Target, a bacterial four helix bundle protein: MKNFKELLVWQKSIDFVTIVYKVTDSFPDTENFGLKSQLRRASISIPSNISEGCARRSKTDFIQYLKIARGSAAEVETQIIISHNLKFINQEIYFELSELIVEISKMLNGLINSLVQSTEN

Starting nanobody, numbered sequentially along the chain: EVQLVESGGGLVQPGRSLTLSCAASGFDIDLFTMGWYRQAPGKQRELVAAIGSTSANYADSVKGRFTISRDNAKNSIYLQMNSLRPEDTALYYCARGYSRYTGRASVWGQGTQVTVSS

Predicted starting complex, target first:
């Protein structure tokens, strides 16, 4: 895979980062170097690892970077839950972000599985 | 290996409907954006419609008349063309990879001709 911009999971994760920045812009200033910073970093890591894996030109390396991206998606999901419990996001935003990140995780799994199967053949 | 094969083109009268199909092989369409382009004689190839996982985008000239859909189980996309007009006459191409991030498709079919004429 040479052009990561064609991948739906990359596109959705890029759009997700934009949403995270908009949502976290209203977090308390006390969180500028706390949850706000952590959530933004983890969300950026998802598309960044997809694109870096794609640039490696090895299916094995690509799969490894996709697994790193999947780990970052789990971190984001956890931090969304924390943000909701702390009342930094309301239930409607929580539901929206949670559905998006779960879908991204499922798409990463699907892409990893597709690459593993093609490697075996 | 990676291949897109369009079908369903033909000669139709203005106001009628036509459904184009595109079968993909060598890759899973559920991992990519997919789309339809067209090229009329003497004109540049233009985007008609693009579809991601759940959302679709259309050229202004076809909004409300054309519908793109995907069937991941059949590894295929479709273009339902209603209320056809003579200006819809073109060679229609199935394509992989168009999005606002790519600005262009990376894989193309051979095209299927649609001619709208009395």
């Amino acid at each position: 895979m040479k052009n990561f911009k064609e991948l739906l999971v990359w596109q959705k994760s890029i759009d997700f980062v934009t949403i995270v920045y908009k949502v976290t812009d209203s977090f308390p200033d006390t969180e500028n170097f706390g949850l706000k910073s952590q959530l933004r970093r983890a969300s950026i890591s998802i598309p960044s690892n997809i694109s870096e894996g794609c640039a490696r030109r090895s299916k094995t390396d690509f799969i490894q970077y996709l697994k790193i991206a999947r780990g970052s998606a789990a971190e984001v999901e956890t931090q969304i839950i924390i943000s909701h419990n702390l009342k930094f996001i309301n239930q409607e935003i929580y539901f929206e972000l949670s559905e998006l990140i779960v879908e991204i995780s499922k798409m990463l799994n699907g892409l990893i599985n597709s690459l593993v199967q093609s490697t075996e053949n | 290996e990676v291949q897109l094969v369009e079908s369903g083109g033909g000669l139709v009268q203005p106001g009628r409907s036509l459904t184009l199909s595109c079968a993909a092989s060598g890759f899973d369409i559920d991992l990519f954006t997919m789309g339809w382009y067209r090229q009329a004689p003497g004109k540049q190839r233009e985007l008609v419609a693009a579809i991601g996982s759940t959302s679709a985008n259309y050229a202004d000239s076809v909004k409300g008349r054309f519908t793109i859909s995907r069937d991941n189980a059949k590894n295929s996309i479709y273009l339902q063309m209603n209320s056809l007009r003579p200006e819809d006459t073109a060679l229609y191409y199935c394509a992989r990879g168009y999005s606002r991030y790519t600005g262009r498709a990376s894989v193309w079919g051979q095209g299927t001709q649609v001619t709208v004429s009395s």

Nothing here was measured in an experiment; the structures and the effects on binding are all computed predictions.

The first mutant, R100Y with T102R in CDR3, was predicted to bind far worse than the starting design, which remained the incumbent. The binder's R100 had formed a salt bridge with target D15, and T102 had rested against target K5 and E6. The mutant could not be placed reliably on the target. Losing the charge pair or bringing an arginine near K5 could each have hurt.

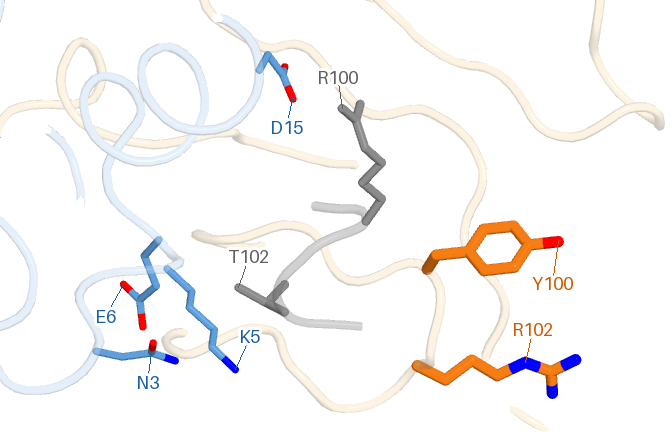
R100Y and T102R laid onto the earlier pose, with old side chains in gray, new ones in orange and target N3, K5, E6 and D15 in blue. Dashes in these pictures mark polar contacts in a single prediction; the text goes by what most predictions agree on, which may be fewer bonds.

With T33S and Y101S, computed binding went down sharply. In CDR1, T33 had only grazed target E6, L8 and Q11, whereas Y101 had packed against target W10, Q11 and I14 and hydrogen-bonded to D15. No dependable pose emerged, but the missing aromatic ring seemed the likelier cause.

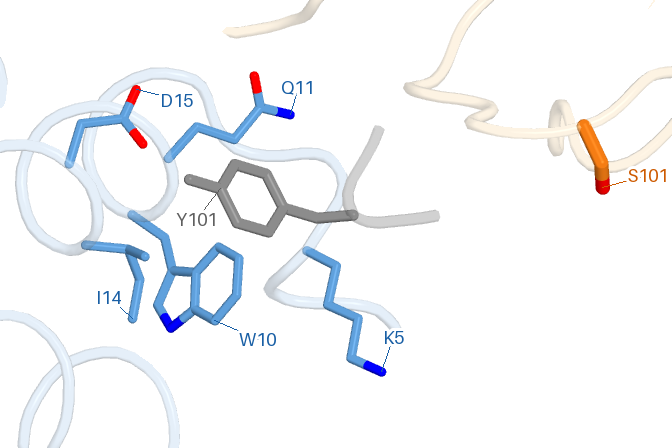
Y101S laid onto the earlier pose, near target W10, Q11, I14 and D15.

The pair T33D and S53D underperformed the incumbent in silico by a wide margin. Both original residues had touched the target lightly, T33 near its E6 and S53, in CDR2, near its E103. The new aspartates may have been repelled by those acidic neighbors, though the modelled complex was too uncertain to show it.

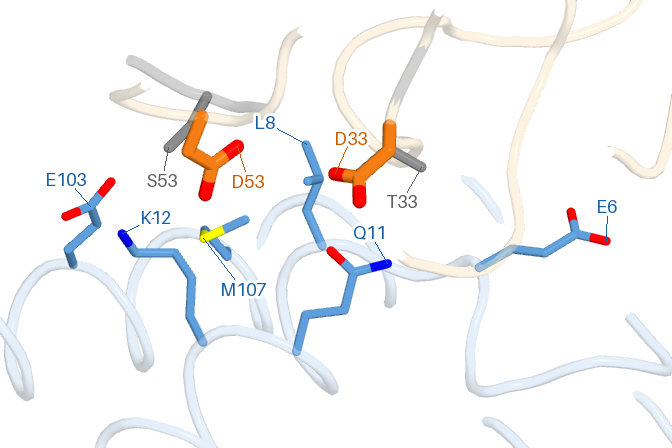
T33D and S53D laid onto the earlier pose, with target E6, L8, K12 and E103.

Combining F32M with Y101D was expected to reduce affinity greatly. The binder's F32 had lain against target M1, E6 and L7, so this mutant gave up aromatic packing in both CDR1 and CDR3, and it found no convincing pose. An aspartate at 101 would also have faced the like charge of target D15.

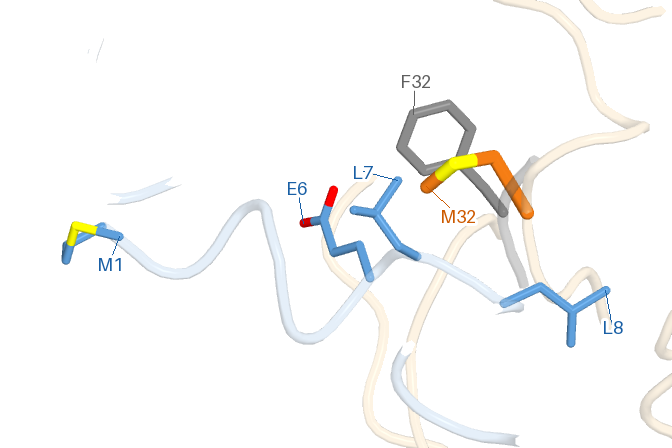
F32M beside target M1, E6, L7 and L8.

S53N alone left computed binding about the same and was not kept. The serine had brushed target L8, K12 and E103, and the asparagine formed a hydrogen bond with E103. That bond may merely have replaced similar ones with water.

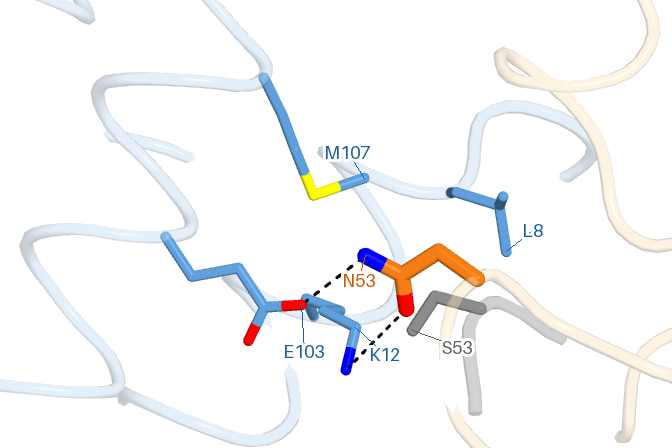
S53N with target L8, K12, E103 and M107.

A mutant carrying S53P and S55N was predicted to bind more weakly than the incumbent. S53 had made only glancing contact and S55 nothing lasting, and the mutant's placement was uncertain, so the contacts did not explain the loss.

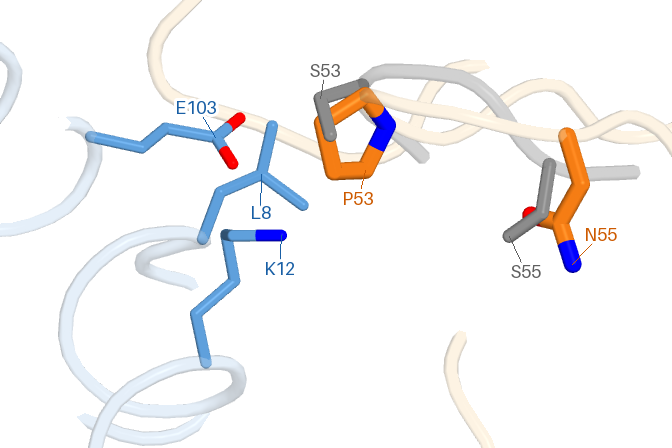
S53P and S55N, shown with target L8, K12 and E103.

L31D together with F32K sent computed binding steeply down. The binder's L31 had packed against target L111 while its backbone hydrogen-bonded to that of target L8, and F32 had covered target M1, E6 and L7. No reliable pose remained, plausibly because charged side chains are costly to bury against a largely nonpolar surface.

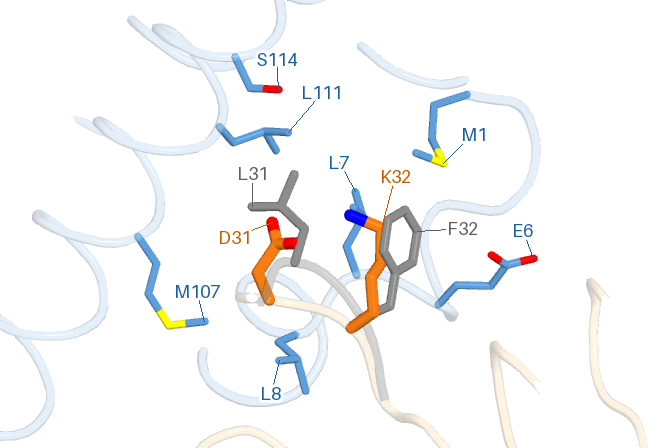
L31D and F32K laid onto the earlier pose, among target M1, E6, L7, L8 and L111.

On its own, Y101R was predicted to bind far worse. The tyrosine had offered a flat ring to target W10, Q11 and I14 along with a hydrogen bond to D15. Arginine could in principle pair with D15, yet it gave no trustworthy pose. Taken with the serine and aspartate mutants, this suggested that the site depended on the ring's packing.

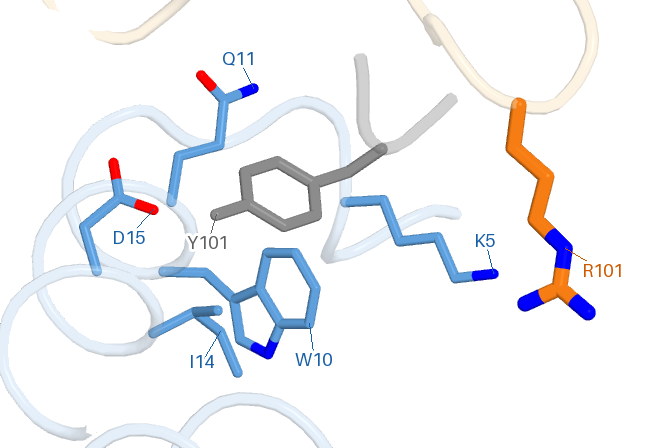
Y101R laid onto the earlier pose, next to target W10, Q11, I14 and D15.

The single mutation F32L underperformed heavily in silico. Phenylalanine had fitted against target M1, E6 and L7, while the leucine mutant could not be positioned with confidence. Being hydrophobic was apparently not enough at this position.

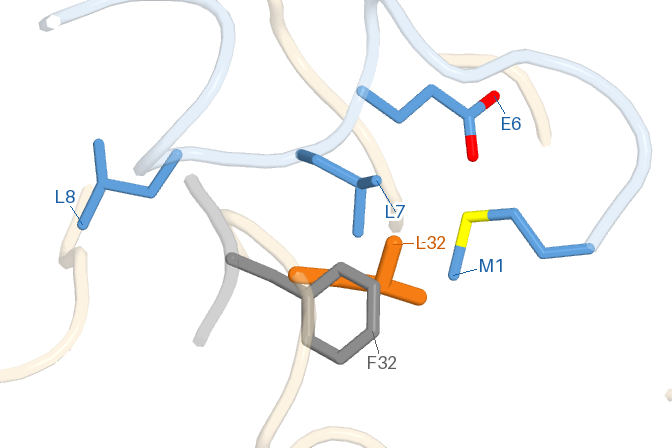
F32L near target M1, E6, L7 and L8.

L31F with T33S was predicted to bind more tightly, and this mutant became the incumbent. F31 kept the backbone hydrogen bond with target L8 and extended its packing from L111 to G110 and S114, while S33 skimmed target E6, L8 and Q11 as threonine had. The ring's wider coverage of the helix was the likelier source of the gain, although the mutations were not separated here.

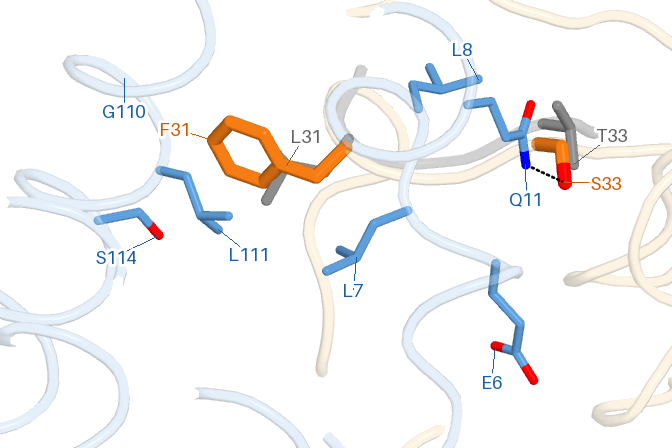
L31F and T33S with target E6, L8, Q11, G110, L111 and S114.

On the new incumbent, F32N was expected to reduce affinity. The phenylalanine had packed against target E6 and L7, but asparagine made only faint contact with E6, L7 and L8. A small polar amide probably filled this spot poorly.

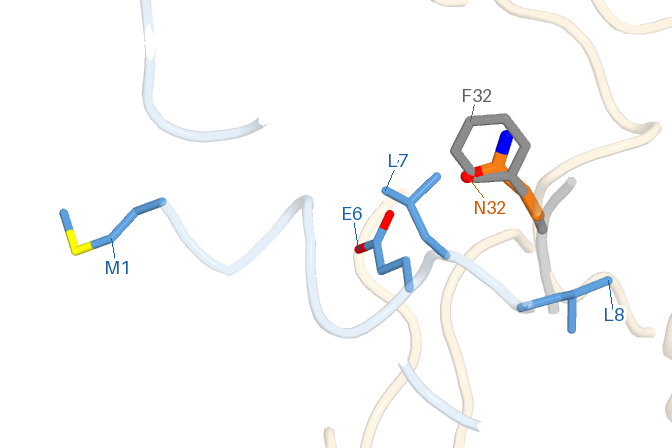
F32N alongside target M1, E6, L7 and L8.

S53P made no appreciable difference to computed binding, so the incumbent stayed. Proline settled against target L8, Q11 and K12, where serine had just brushed L8 and K12, but the closer contact brought no evident benefit. This cast some suspicion on S55N in the earlier pair, although that mutant had a different background.

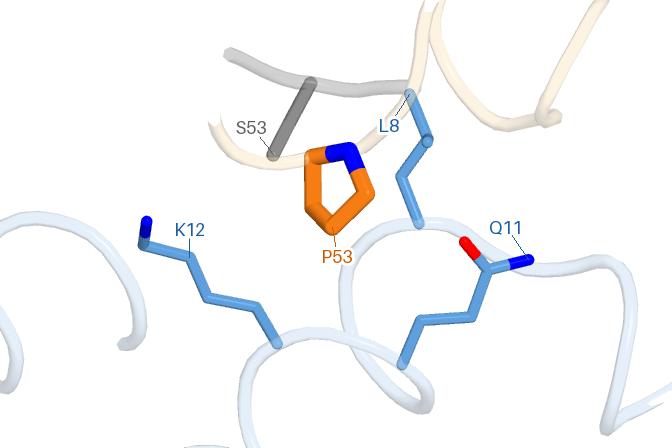
S53P beside target L8, Q11 and K12.

F32I outperformed the incumbent in silico and was carried forward. Packing shifted from target E6 and L7 to M1 and E6. Since leucine had fared so poorly, albeit in the starting design, shape may have mattered more than size: isoleucine branches next to the backbone, which could suit this surface or steady the loop.

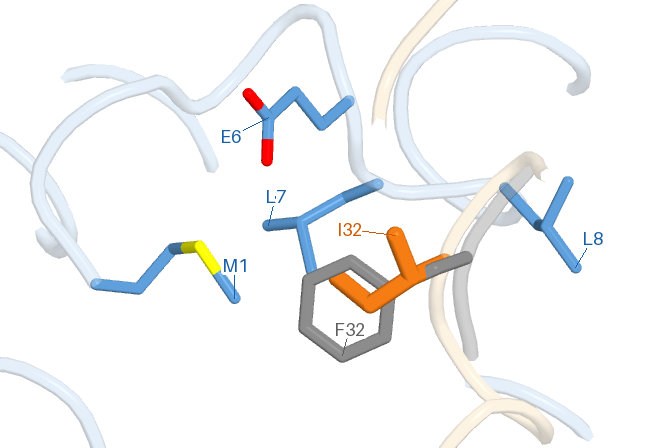
F32I with target M1, E6, L7 and L8.

With D30E and R96K, computed binding went up, and both mutations joined the incumbent. In CDR1, E30 grazed target L8 just as D30 had, and in CDR3, K96 preserved the salt bridge with target E6. These unchanged contacts neither explained the gain nor showed which mutation supplied it.

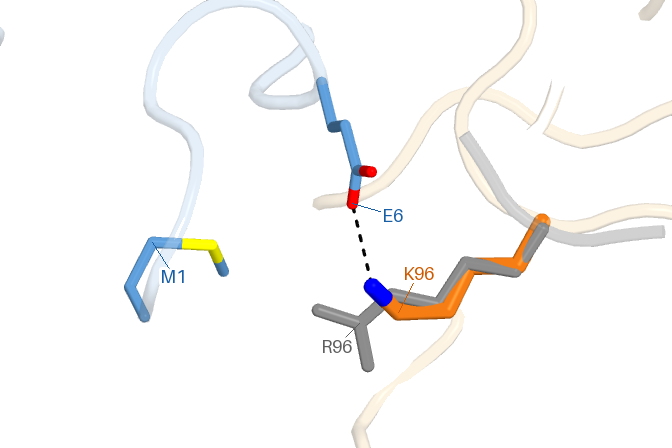
R96K near target M1 and E6.

The mutant with F31L and R100Y was predicted to bind far more weakly than the incumbent. Leucine retained the backbone bond to target L8 and the contact with L111 but no longer reached G110 or S114. Tyrosine at 100 lost the salt bridge to target D15 and found no stable partner. Elsewhere, a hydrogen bond that binder S33 had by then formed with the backbone of target E6 also disappeared.

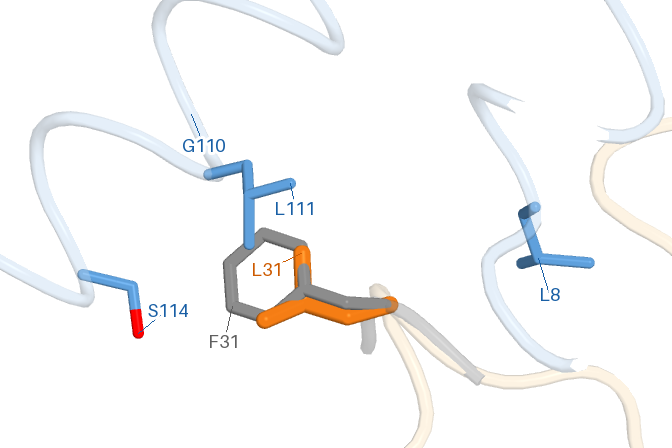
F31L with target L8, G110, L111 and S114.

Pairing F31L with S53P also underperformed in silico, though less severely. L31 again gave up target G110 and S114, while P53 lay against target L8, Q11 and K12. Because S53P alone had been neutral earlier, the loss probably came from removing the ring at 31. The steeper fall of the previous mutant suggested, in turn, a separate cost for losing R100.

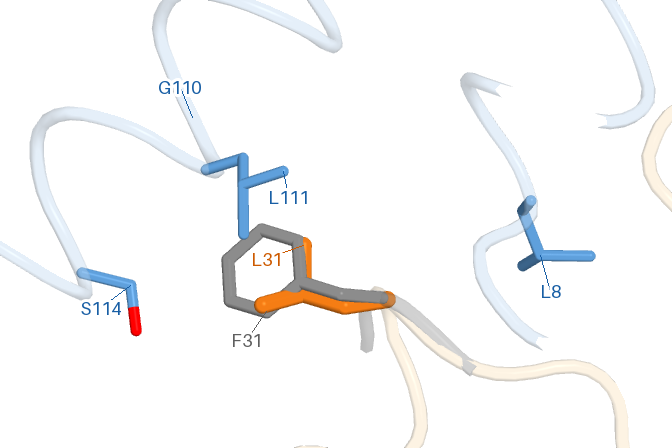
F31L beside target L8 and the helix bearing G110, L111 and S114.

S33Y with S53L was expected to reduce affinity greatly. In the incumbent, S33 had shared a backbone-to-backbone hydrogen bond with target E6, and had also hydrogen-bonded through its side chain to the E6 backbone and made a bond to Q11. Tyrosine kept only the backbone-to-backbone bond and leaned on target L8 and Q11 instead. L53 packed against target M107, which serine had hardly reached, while binder I32 lost its contact with target M1. The bulky tyrosine may have displaced CDR1, though a cost from L53 could not be excluded.

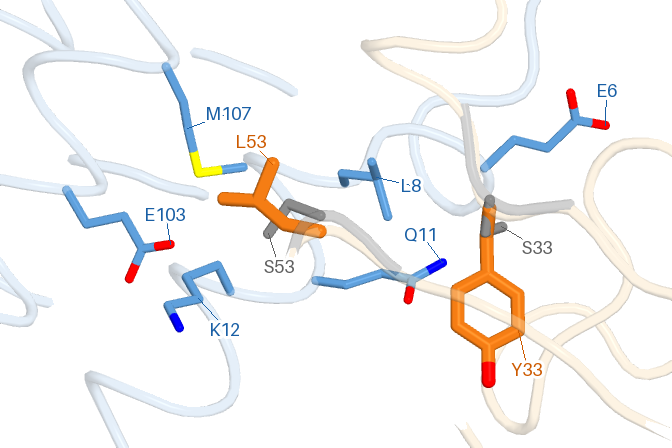
S33Y and S53L among target E6, L8, Q11, K12, E103 and M107.

The best design overall carried D30E, L31F, F32I, T33S and R96K. It had a confidently modelled interface and was predicted to bind far better than the start.

Final sequence: EVQLVESGGGLVQPGRSLTLSCAASGFDIEFISMGWYRQAPGKQRELVAAIGSTSANYADSVKGRFTISRDNAKNSIYLQMNSLRPEDTALYYCAKGYSRYTGRASVWGQGTQVTVSS

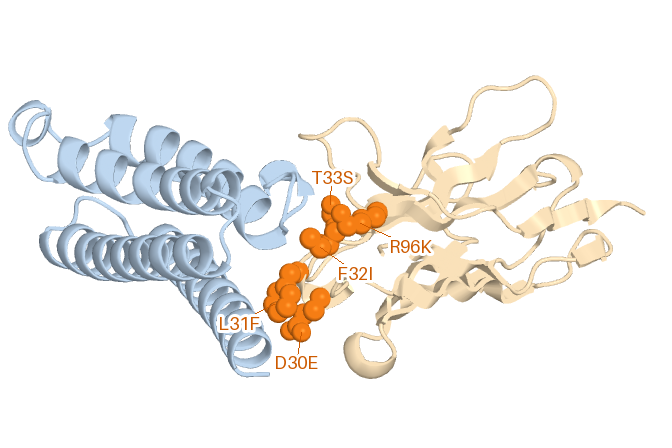
The whole final complex, with the target in pale blue, the binder in pale orange and side chains that differ from the start as orange spheres.

The predictions favored a binder that held this target through CDR1 and CDR3. In CDR1, they preferred phenylalanine at 31 to span target G110, L111 and S114, isoleucine at 32 against M1 and E6, and a small hydrogen-bonding serine at 33 beside E6 and Q11. Binder D28 added a hydrogen bond to target S114. In CDR3, they favored positive charges at 96 and 100 to pair with target E6 and D15, respectively, and tyrosine at 101 to cover W10, Q11 and I14 while bonding to D15. Binder S99, T102 and S106 made supporting contacts with target Q11, K5 and E6.

The predictions went against replacing Y101 and against leucine or asparagine at 32. On the evidence of paired mutations only, they also disfavored losing R100, placing charges at 31 to 33, and adding bulk at 33. Extra contact from position 53 in CDR2 brought no predicted gain.